User: The target is a bacterial YdcH family protein, and the site is a helical surface where leucines and alanines lie among charged and amide side chains. How does a binder cover the greasy parts while satisfying the polar groups beside them? I have a 68-residue minibinder to start from.

Target: MQVDHHPLALEFPEFKDKIHALKLQDAHFAKLFGEYDEADKAINRAENGVEHMADTALENLKKLRINLKDQLFQLLQNTAQA

Starting binder: SEAEEVAREAQRAAEGIDDPSFREMLQQLIAALLAGGKLGLLKLVLRVAERQVPDDAERRARQQHHHQ

Here is the predicted structure of the unmutated complex.
């Protein structure tokens, strides 16, 4: 069984419930989260050997995942106040 | 090919990104994904590049000084 891996929730444990709620309530957040999740899964497939990916592509894809994480964090902070 | 077309669109979208370091990183990623034939990931990157624009409030502020 693949671990219930929620990389965003692991990165921001204090926002775990809010992340889940926004995924269901906010279409914009949900789309951005889906893109983060797609990147994370592609990285995992490459690292597990399921799919080949050049080292430089994998490295930059990880940087992209970080950028998506940052955007999601800004949404969690900014609109959480309202 | 479809991968080449998507890569071209993704490079075009990436050119609209303000941060030069992030822009260059995405452009390098796109080229590597195209070389590896990763059409699905190219489409992901295209959507990411197009979504760099924040919500309406942030978009307004960005639009004002995004003028070059």
């Amino acid at each position: 069984m693949q671990v219930d891996h929620h990389p965003l929730a692991l990165e921001f444990p204090e926002f775990k419930d809010k992340i889940h709620a926004l995924k269901l309530q906010d279409a914009h957040f949900a789309k951005l989260f889906g893109e983060y999740d797609e990147a994370d899964k592609a990285i995992n497939r490459a690292e597990n050997g399921v799919e080949h990916m050049a080292d430089t592509a994998l490295e930059n894809l990880k940087k992209l995942r970080i950028n998506l994480k940052d955007q999601l964090f800004q949404l969690l902070q900014n609109t959480a106040q309202a | 090919s479809e991968a080449e077309e998507v890569a071209r669109e993704a490079q075009r979208a990436a050119e609209g990104i303000d941060d030069p370091s992030f822009r260059e990183m995405l452009q390098q990623l796109i080229a590597a994904l195209l070389a590896g034939g990763k059409l699905g990931l190219l489409k992901l990157v295209l959507r990411v590049a197009e979504r760099q624009v924040p919500d309406d409030a942030e978009r307004r502020a960005r639009q004002q000084h995004h003028h070059q």

Advisor: Burying nonpolar surface generally favors binding, while taking water from a polar group is costly unless it finds a new partner. Each step tests a substitution against the template, meaning the best design so far. All structures and binding effects here come from computed models of the complex, with nothing measured.

User: Estimate whether E5A improves, impairs, or maintains binding.

Advisor: It likely maintains predicted binding. Position 5, in the binder's first helix, has no lasting contact with the target as glutamate or alanine. Binder R51 loses its contact with target H28 at no evident cost, and the starting design remains the template.

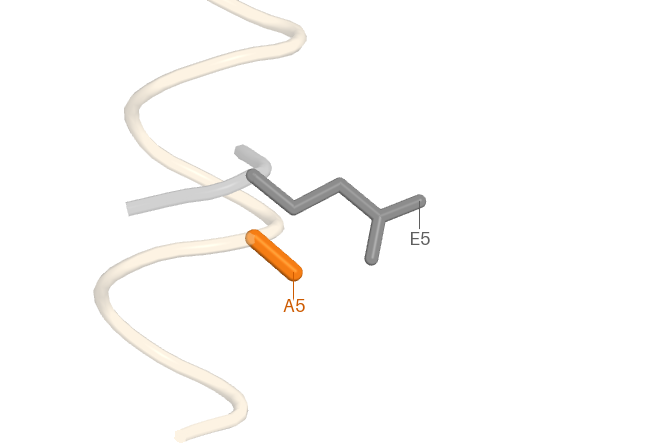
E5A is shown with the old side chain gray and the new one orange; target residues, otherwise blue, are too distant to appear. In every panel, a dashed line is a polar contact in that particular model; the description keeps to bonds found in a majority of the models.

User: If we make L29K, do we lose affinity?

Advisor: Yes, predicted affinity falls sharply. L29, in the binder's second helix, rests against target A57, N60 and L61. With lysine there, no reliable bound arrangement emerges, so its contacts are unknown. A plausible cause is the cost of burying a charge on a largely nonpolar patch. The template keeps leucine.

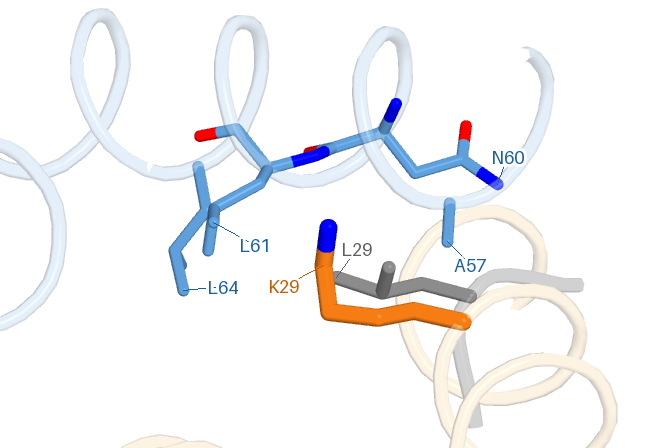
L29K is shown with target A57, N60, L61 and L64.

User: Would the binder bind better or worse after L29M?

Advisor: Neither, it is predicted to be similar. Methionine keeps target N60 and L61 and trades A57 for L64, while binder Q28 gains a hydrogen bond to target N60. A flexible nonpolar chain seems to suit this patch about as well as leucine, which stays.

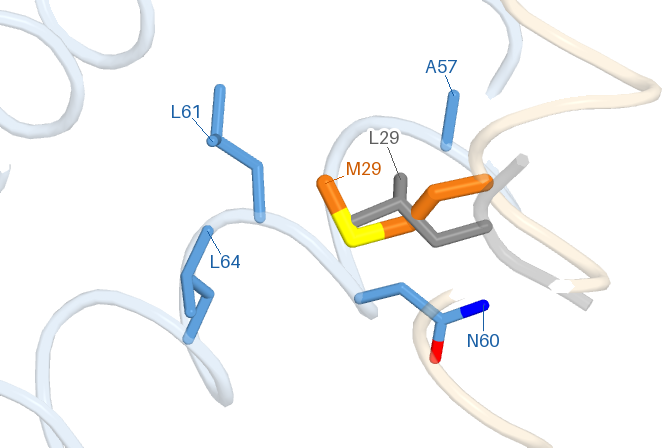
L29M is shown with target A57, N60, L61 and L64.

User: Would you expect L44V to loosen this binder's hold on the target?

Advisor: No, the modelled hold is about the same. L44, in the binder's third helix, lies against target E35, E38 and A39, and the shorter valine reaches only the glutamates. Binder F22 and M25 also lose target L64, and binder K38 loses its hydrogen bond to the backbone of target H52, while binder Q28 gains one to target N60. The interface apparently absorbs these shifts, and the template is unchanged.

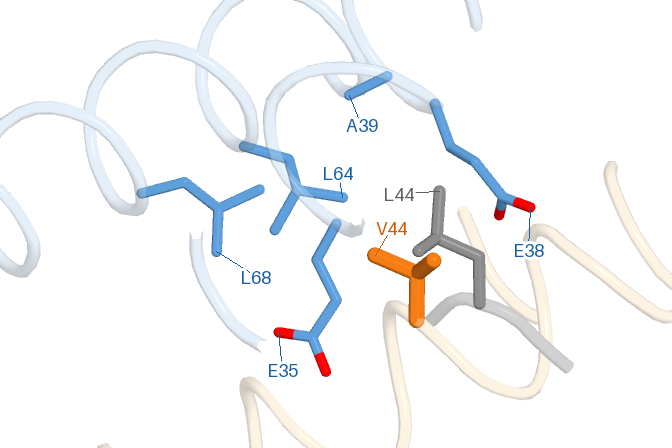
L44V is shown with target E35, E38, A39, L64 and L68.

User: Is L41I likely to improve, impair, or maintain binding?

Advisor: It is predicted to maintain it. Leucine and isoleucine both meet target A42 from the binder's third helix. This small nonpolar contact seems indifferent to where the side chain branches, and L41 stays.

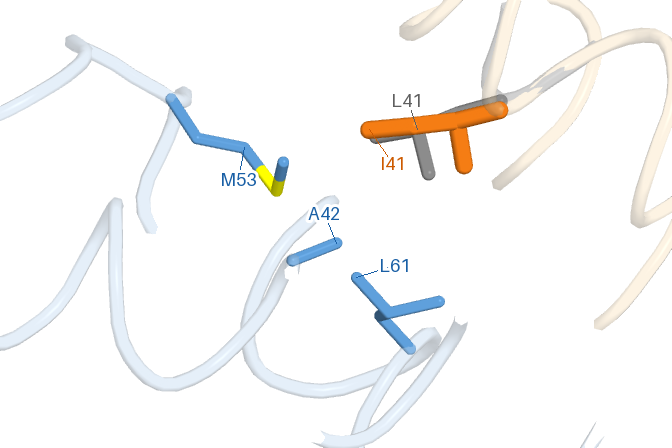
L41I is shown with target A42, M53 and L61.

User: Does making L33M cost us affinity?

Advisor: No, computed affinity is kept. L33, in the binder's second helix, only grazes target A57, whereas methionine settles against M53 in a target loop. Binder K38 also reaches that methionine, and binder Q28 hydrogen bonds to target N60. The added contacts bring no clear advantage, so the substitution is not carried forward.

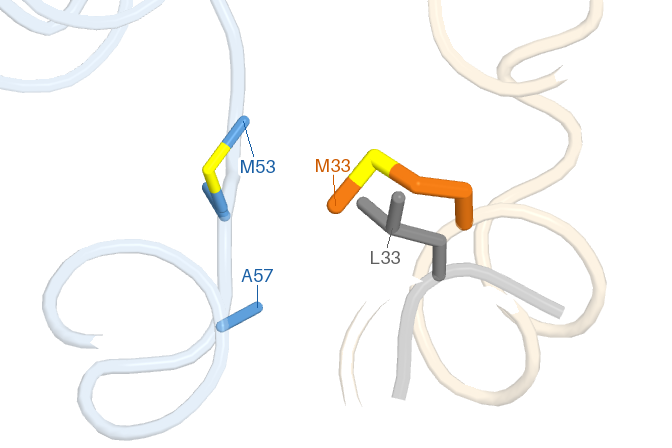
L33M is shown with target M53 and A57.

User: After K43A, would binding be better or worse?

Advisor: Neither, according to the prediction. Position 43 is in the binder's third helix, next to L44, but neither lysine nor alanine engages the target steadily. That probably explains why the charge is dispensable. The template stays as it is.

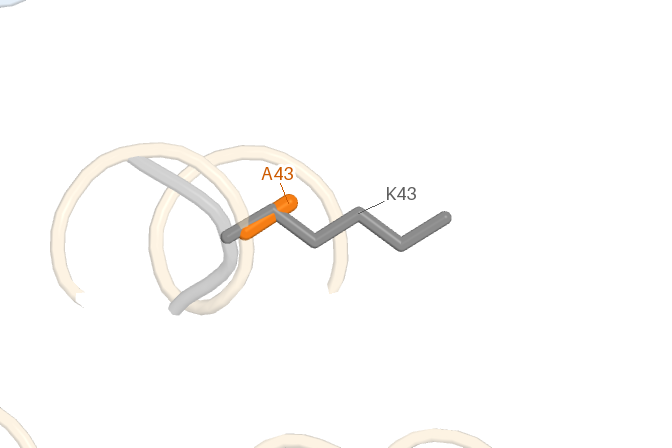
K43A is shown with no target residue near enough to draw.

User: Would you expect L44Q to loosen the hold?

Advisor: Yes, the predicted hold loosens. Glutamine still lies against target E35 and E38 and adds a hydrogen bond to the E35 backbone, but loses A39. Valine also loses A39 without a penalty, so the likelier problem is polarity: the new bond may not repay the cost of partly burying an amide. Leucine stays.

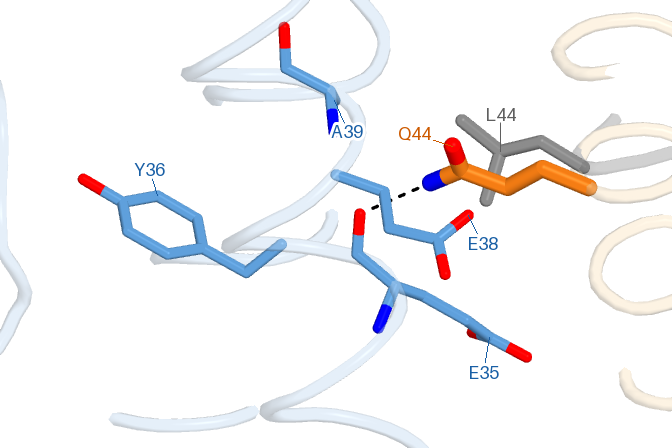
L44Q is shown with target E35, Y36, E38 and A39.

User: Estimate whether V53A improves, impairs, or maintains binding.

Advisor: It likely improves predicted binding. Neither valine nor alanine at this third-helix position has a steady target contact. Binder Q28 gains a hydrogen bond to target N60, but that bond also appears in steps with no benefit, so the contacts do not explain the result. Alanine favors helices more than the beta-branched valine does and may steady this stretch. V53A enters the template.

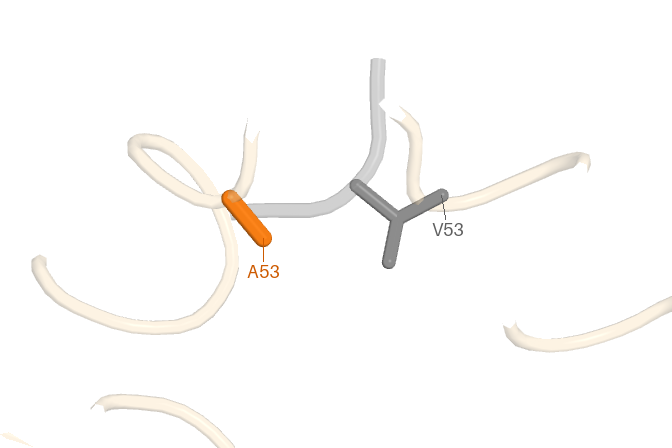
V53A is shown with the old binder laid onto the new pose and no target residue close enough to draw.

User: If we add P54E, do we lose affinity?

Advisor: No, we gain a great deal of predicted affinity. Position 54 has no steady target contact before or after, but its binder neighbor D55 now rests against target H28 and hydrogen bonds to it. The bond from binder Q28 to target N60 disappears.

Proline lacks the backbone NH that a helix uses for hydrogen bonding, so replacing it plausibly makes the third helix more regular and brings D55 into place. This step cannot separate the removal of proline from the arrival of glutamate. The template now carries V53A and P54E.

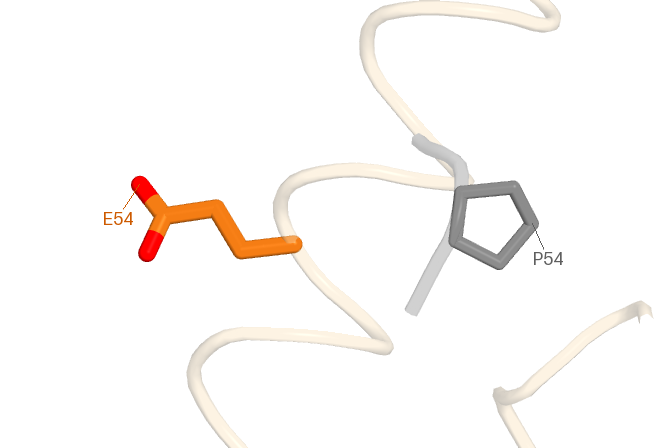
P54E is shown with the old binder laid onto the new pose and no target residue within drawing range.

User: Would this template bind better or worse after F22H?

Advisor: Neither, binding is expected to be similar. F22, in the binder's second helix, lies against target L64 and N67. Histidine gives up L64 but stays against N67 and hydrogen bonds to it. The position evidently accepts a more polar ring, though the template keeps phenylalanine.

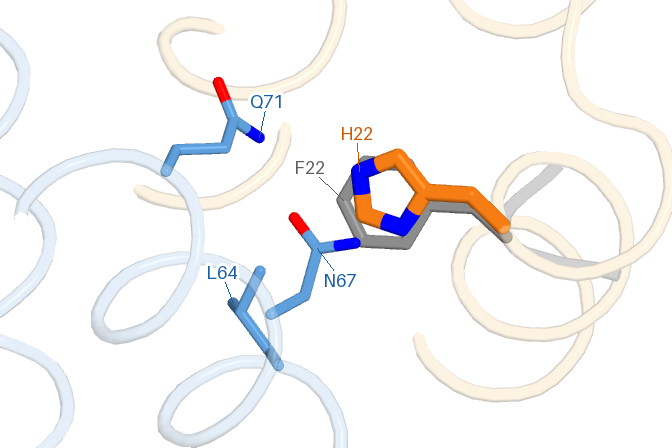
F22H is shown with target L64, N67 and Q71.

User: Should we expect R47A to loosen the binder's grip?

Advisor: No, the modelled grip is essentially unchanged. In the template, R47 reaches from the third helix to form a salt bridge with target E38, while alanine merely brushes target E35. Salt bridges near solvent often yield little net energy because water already satisfies both charges, which may be the case here. R47 is retained.

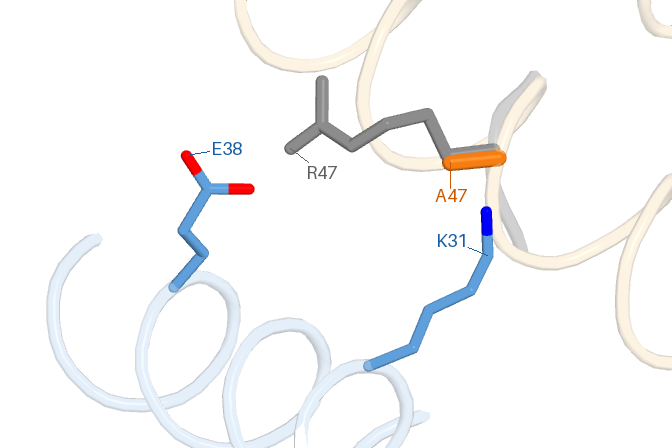
R47A is shown with target K31 and E38.

User: What is your estimate for F22L: improved, impaired, or maintained binding?

Advisor: Maintained, in the prediction. Leucine keeps the contact with target N67 and loses L64. It adds no hydrogen bond in exchange, which suggests that the ring's contact with L64 contributes little. The template is unchanged.

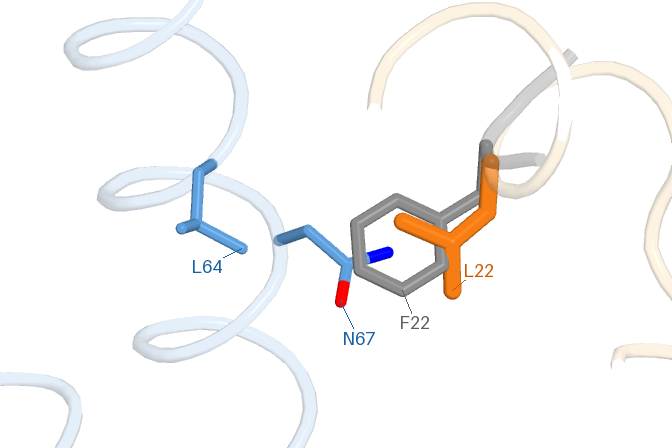
F22L is shown with target L64 and N67.

User: If we make F22Y, does affinity fall?

Advisor: No, predicted affinity holds. Tyrosine preserves the contacts with target L64 and N67 and adds a hydrogen bond to N67. That bond may simply replace one to water, leaving little net gain. F22 stays.

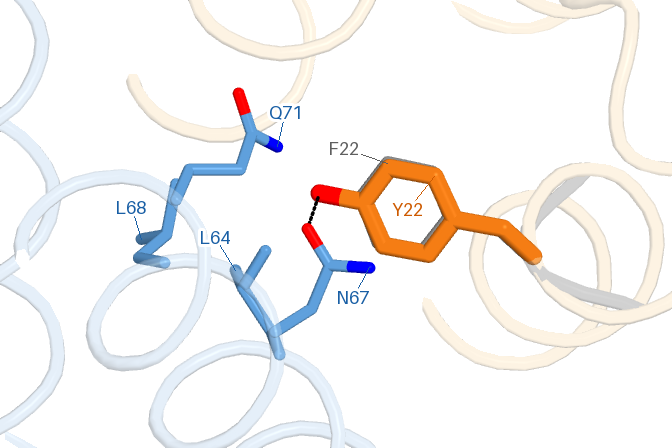
F22Y is shown with target L64, N67, L68 and Q71.

User: Would L44F make the binder bind better or worse?

Advisor: Neither, the computed binding is similar. Phenylalanine covers target E35, E38 and A39 as leucine does, and also reaches L64. Meanwhile binder V48 loses target L64, and binder R51 loses its hydrogen bond to target Q71, so the ring seems mainly to redistribute contacts. Taken with valine and glutamine, this suggests that nonpolar character matters more than size at position 44. The template keeps leucine.

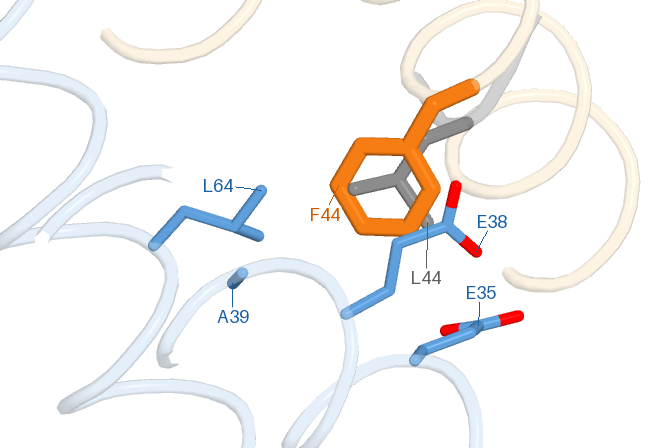
L44F is shown with target E35, E38, A39 and L64.

User: Would you expect M25Q to weaken the hold on the target?

Advisor: No, the predicted hold is about the same. M25, in the binder's second helix, spans target N60, K63 and L64, whereas glutamine meets only K63. The contacts do not explain why that loss is tolerated. Methionine remains in the template.

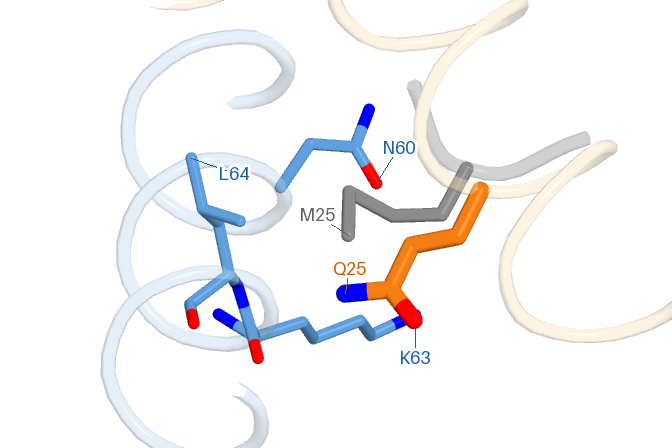
M25Q is shown with target N60, K63 and L64.

User: Estimate whether F22V improves, impairs, or maintains binding.

Advisor: It likely maintains modelled binding. Valine loses target L64 and only skims N67. Elsewhere, binder A32 picks up target T56 and binder L44 loses target A39, hinting at a small shift in how the helices sit. A large side chain seems unnecessary at position 22, but the template stays the same.

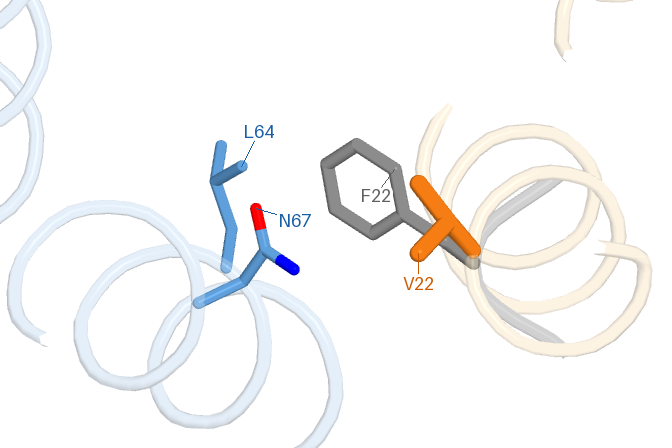
F22V is shown with target L64 and N67.

User: Do we lose affinity with F22Q?

Advisor: No, affinity is expected to be kept. Glutamine replaces the ring's contacts on target L64 and N67 with a hydrogen bond to N67. The amide that is unfavorable at binder position 44 is acceptable here, perhaps because it has better access to water. The substitution is not adopted.

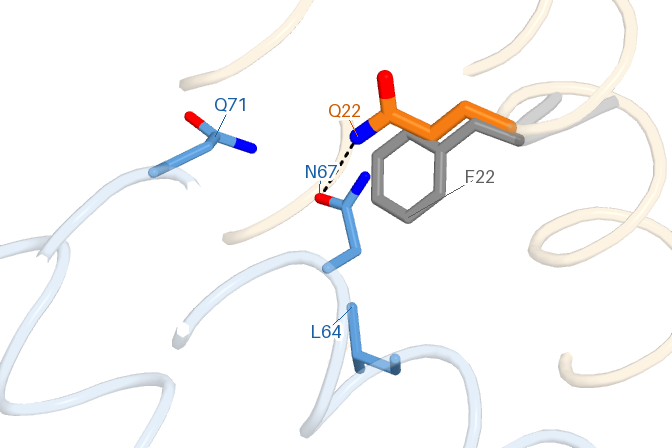
F22Q is shown with target L64, N67 and Q71.

User: Would the binder bind better or worse after L29T?

Advisor: Neither, the prediction is similar. Threonine keeps target N60 but loses A57 and L61, and binder M25 also slips off target N60. Since a small, somewhat polar residue is tolerated, the trouble with lysine probably lies in its charge more than in the loss of leucine's contacts. L29 stays.

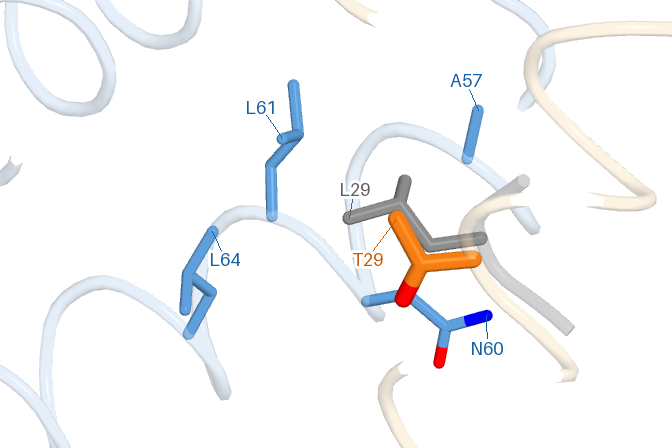
L29T is shown with target A57, N60, L61 and L64.

User: Which design is best overall?

Advisor: It is the starting binder with V53A and P54E, which is predicted to bind far better than the start and has a confidently modelled interface.

Final binder: SEAEEVAREAQRAAEGIDDPSFREMLQQLIAALLAGGKLGLLKLVLRVAERQAEDDAERRARQQHHHQ

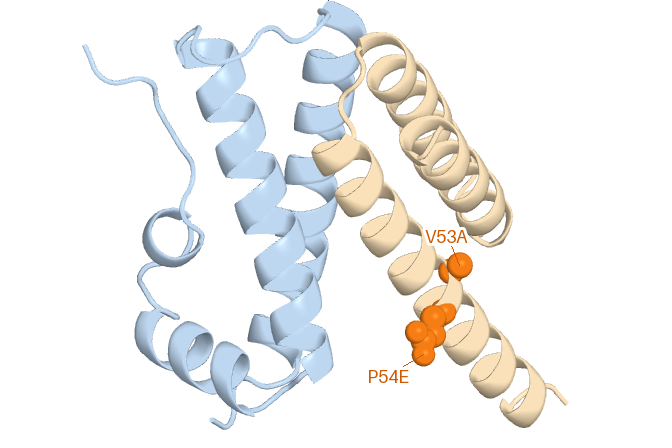
The whole final complex is shown with the target pale blue, the binder pale orange, and the side chains from V53A and P54E as orange spheres.

User: What does this target want from a binder?

Advisor: The predictions favor two helices that present a mostly nonpolar face with polar contacts around it. On the binder's second helix, F22, M25, L29 and A32 cover the target stretch from A57 to N67. On the third, L41, L44 and V48 cover target E35, E38, A39, A42 and L64. Binder position 44 does best with a nonpolar side chain, whether valine, leucine or phenylalanine, and position 29 with an uncharged one such as leucine, methionine or threonine. Position 41 takes leucine or isoleucine, 25 accepts glutamine, and 22 accepts aromatic, aliphatic and neutral polar residues, though these tolerances are only shown singly.

Around that face, binder K38 pairs with target E51 and the backbone of H52. Binder R51 meets target L32, E35 and Q71, binder Q52 also bonds to Q71, and binder D55 engages target H28. Those binder residues are never substituted, so their individual worth is unknown, while the salt bridge from binder R47 to target E38 appears dispensable.

The predictions disfavor lysine at binder position 29 and glutamine at 44, and an extra contact alone is no promise of improvement. What they favor most is helix-friendly residues in place of valine and proline at 53 and 54, which make no steady contact themselves but probably help the third helix present its side chains to the target.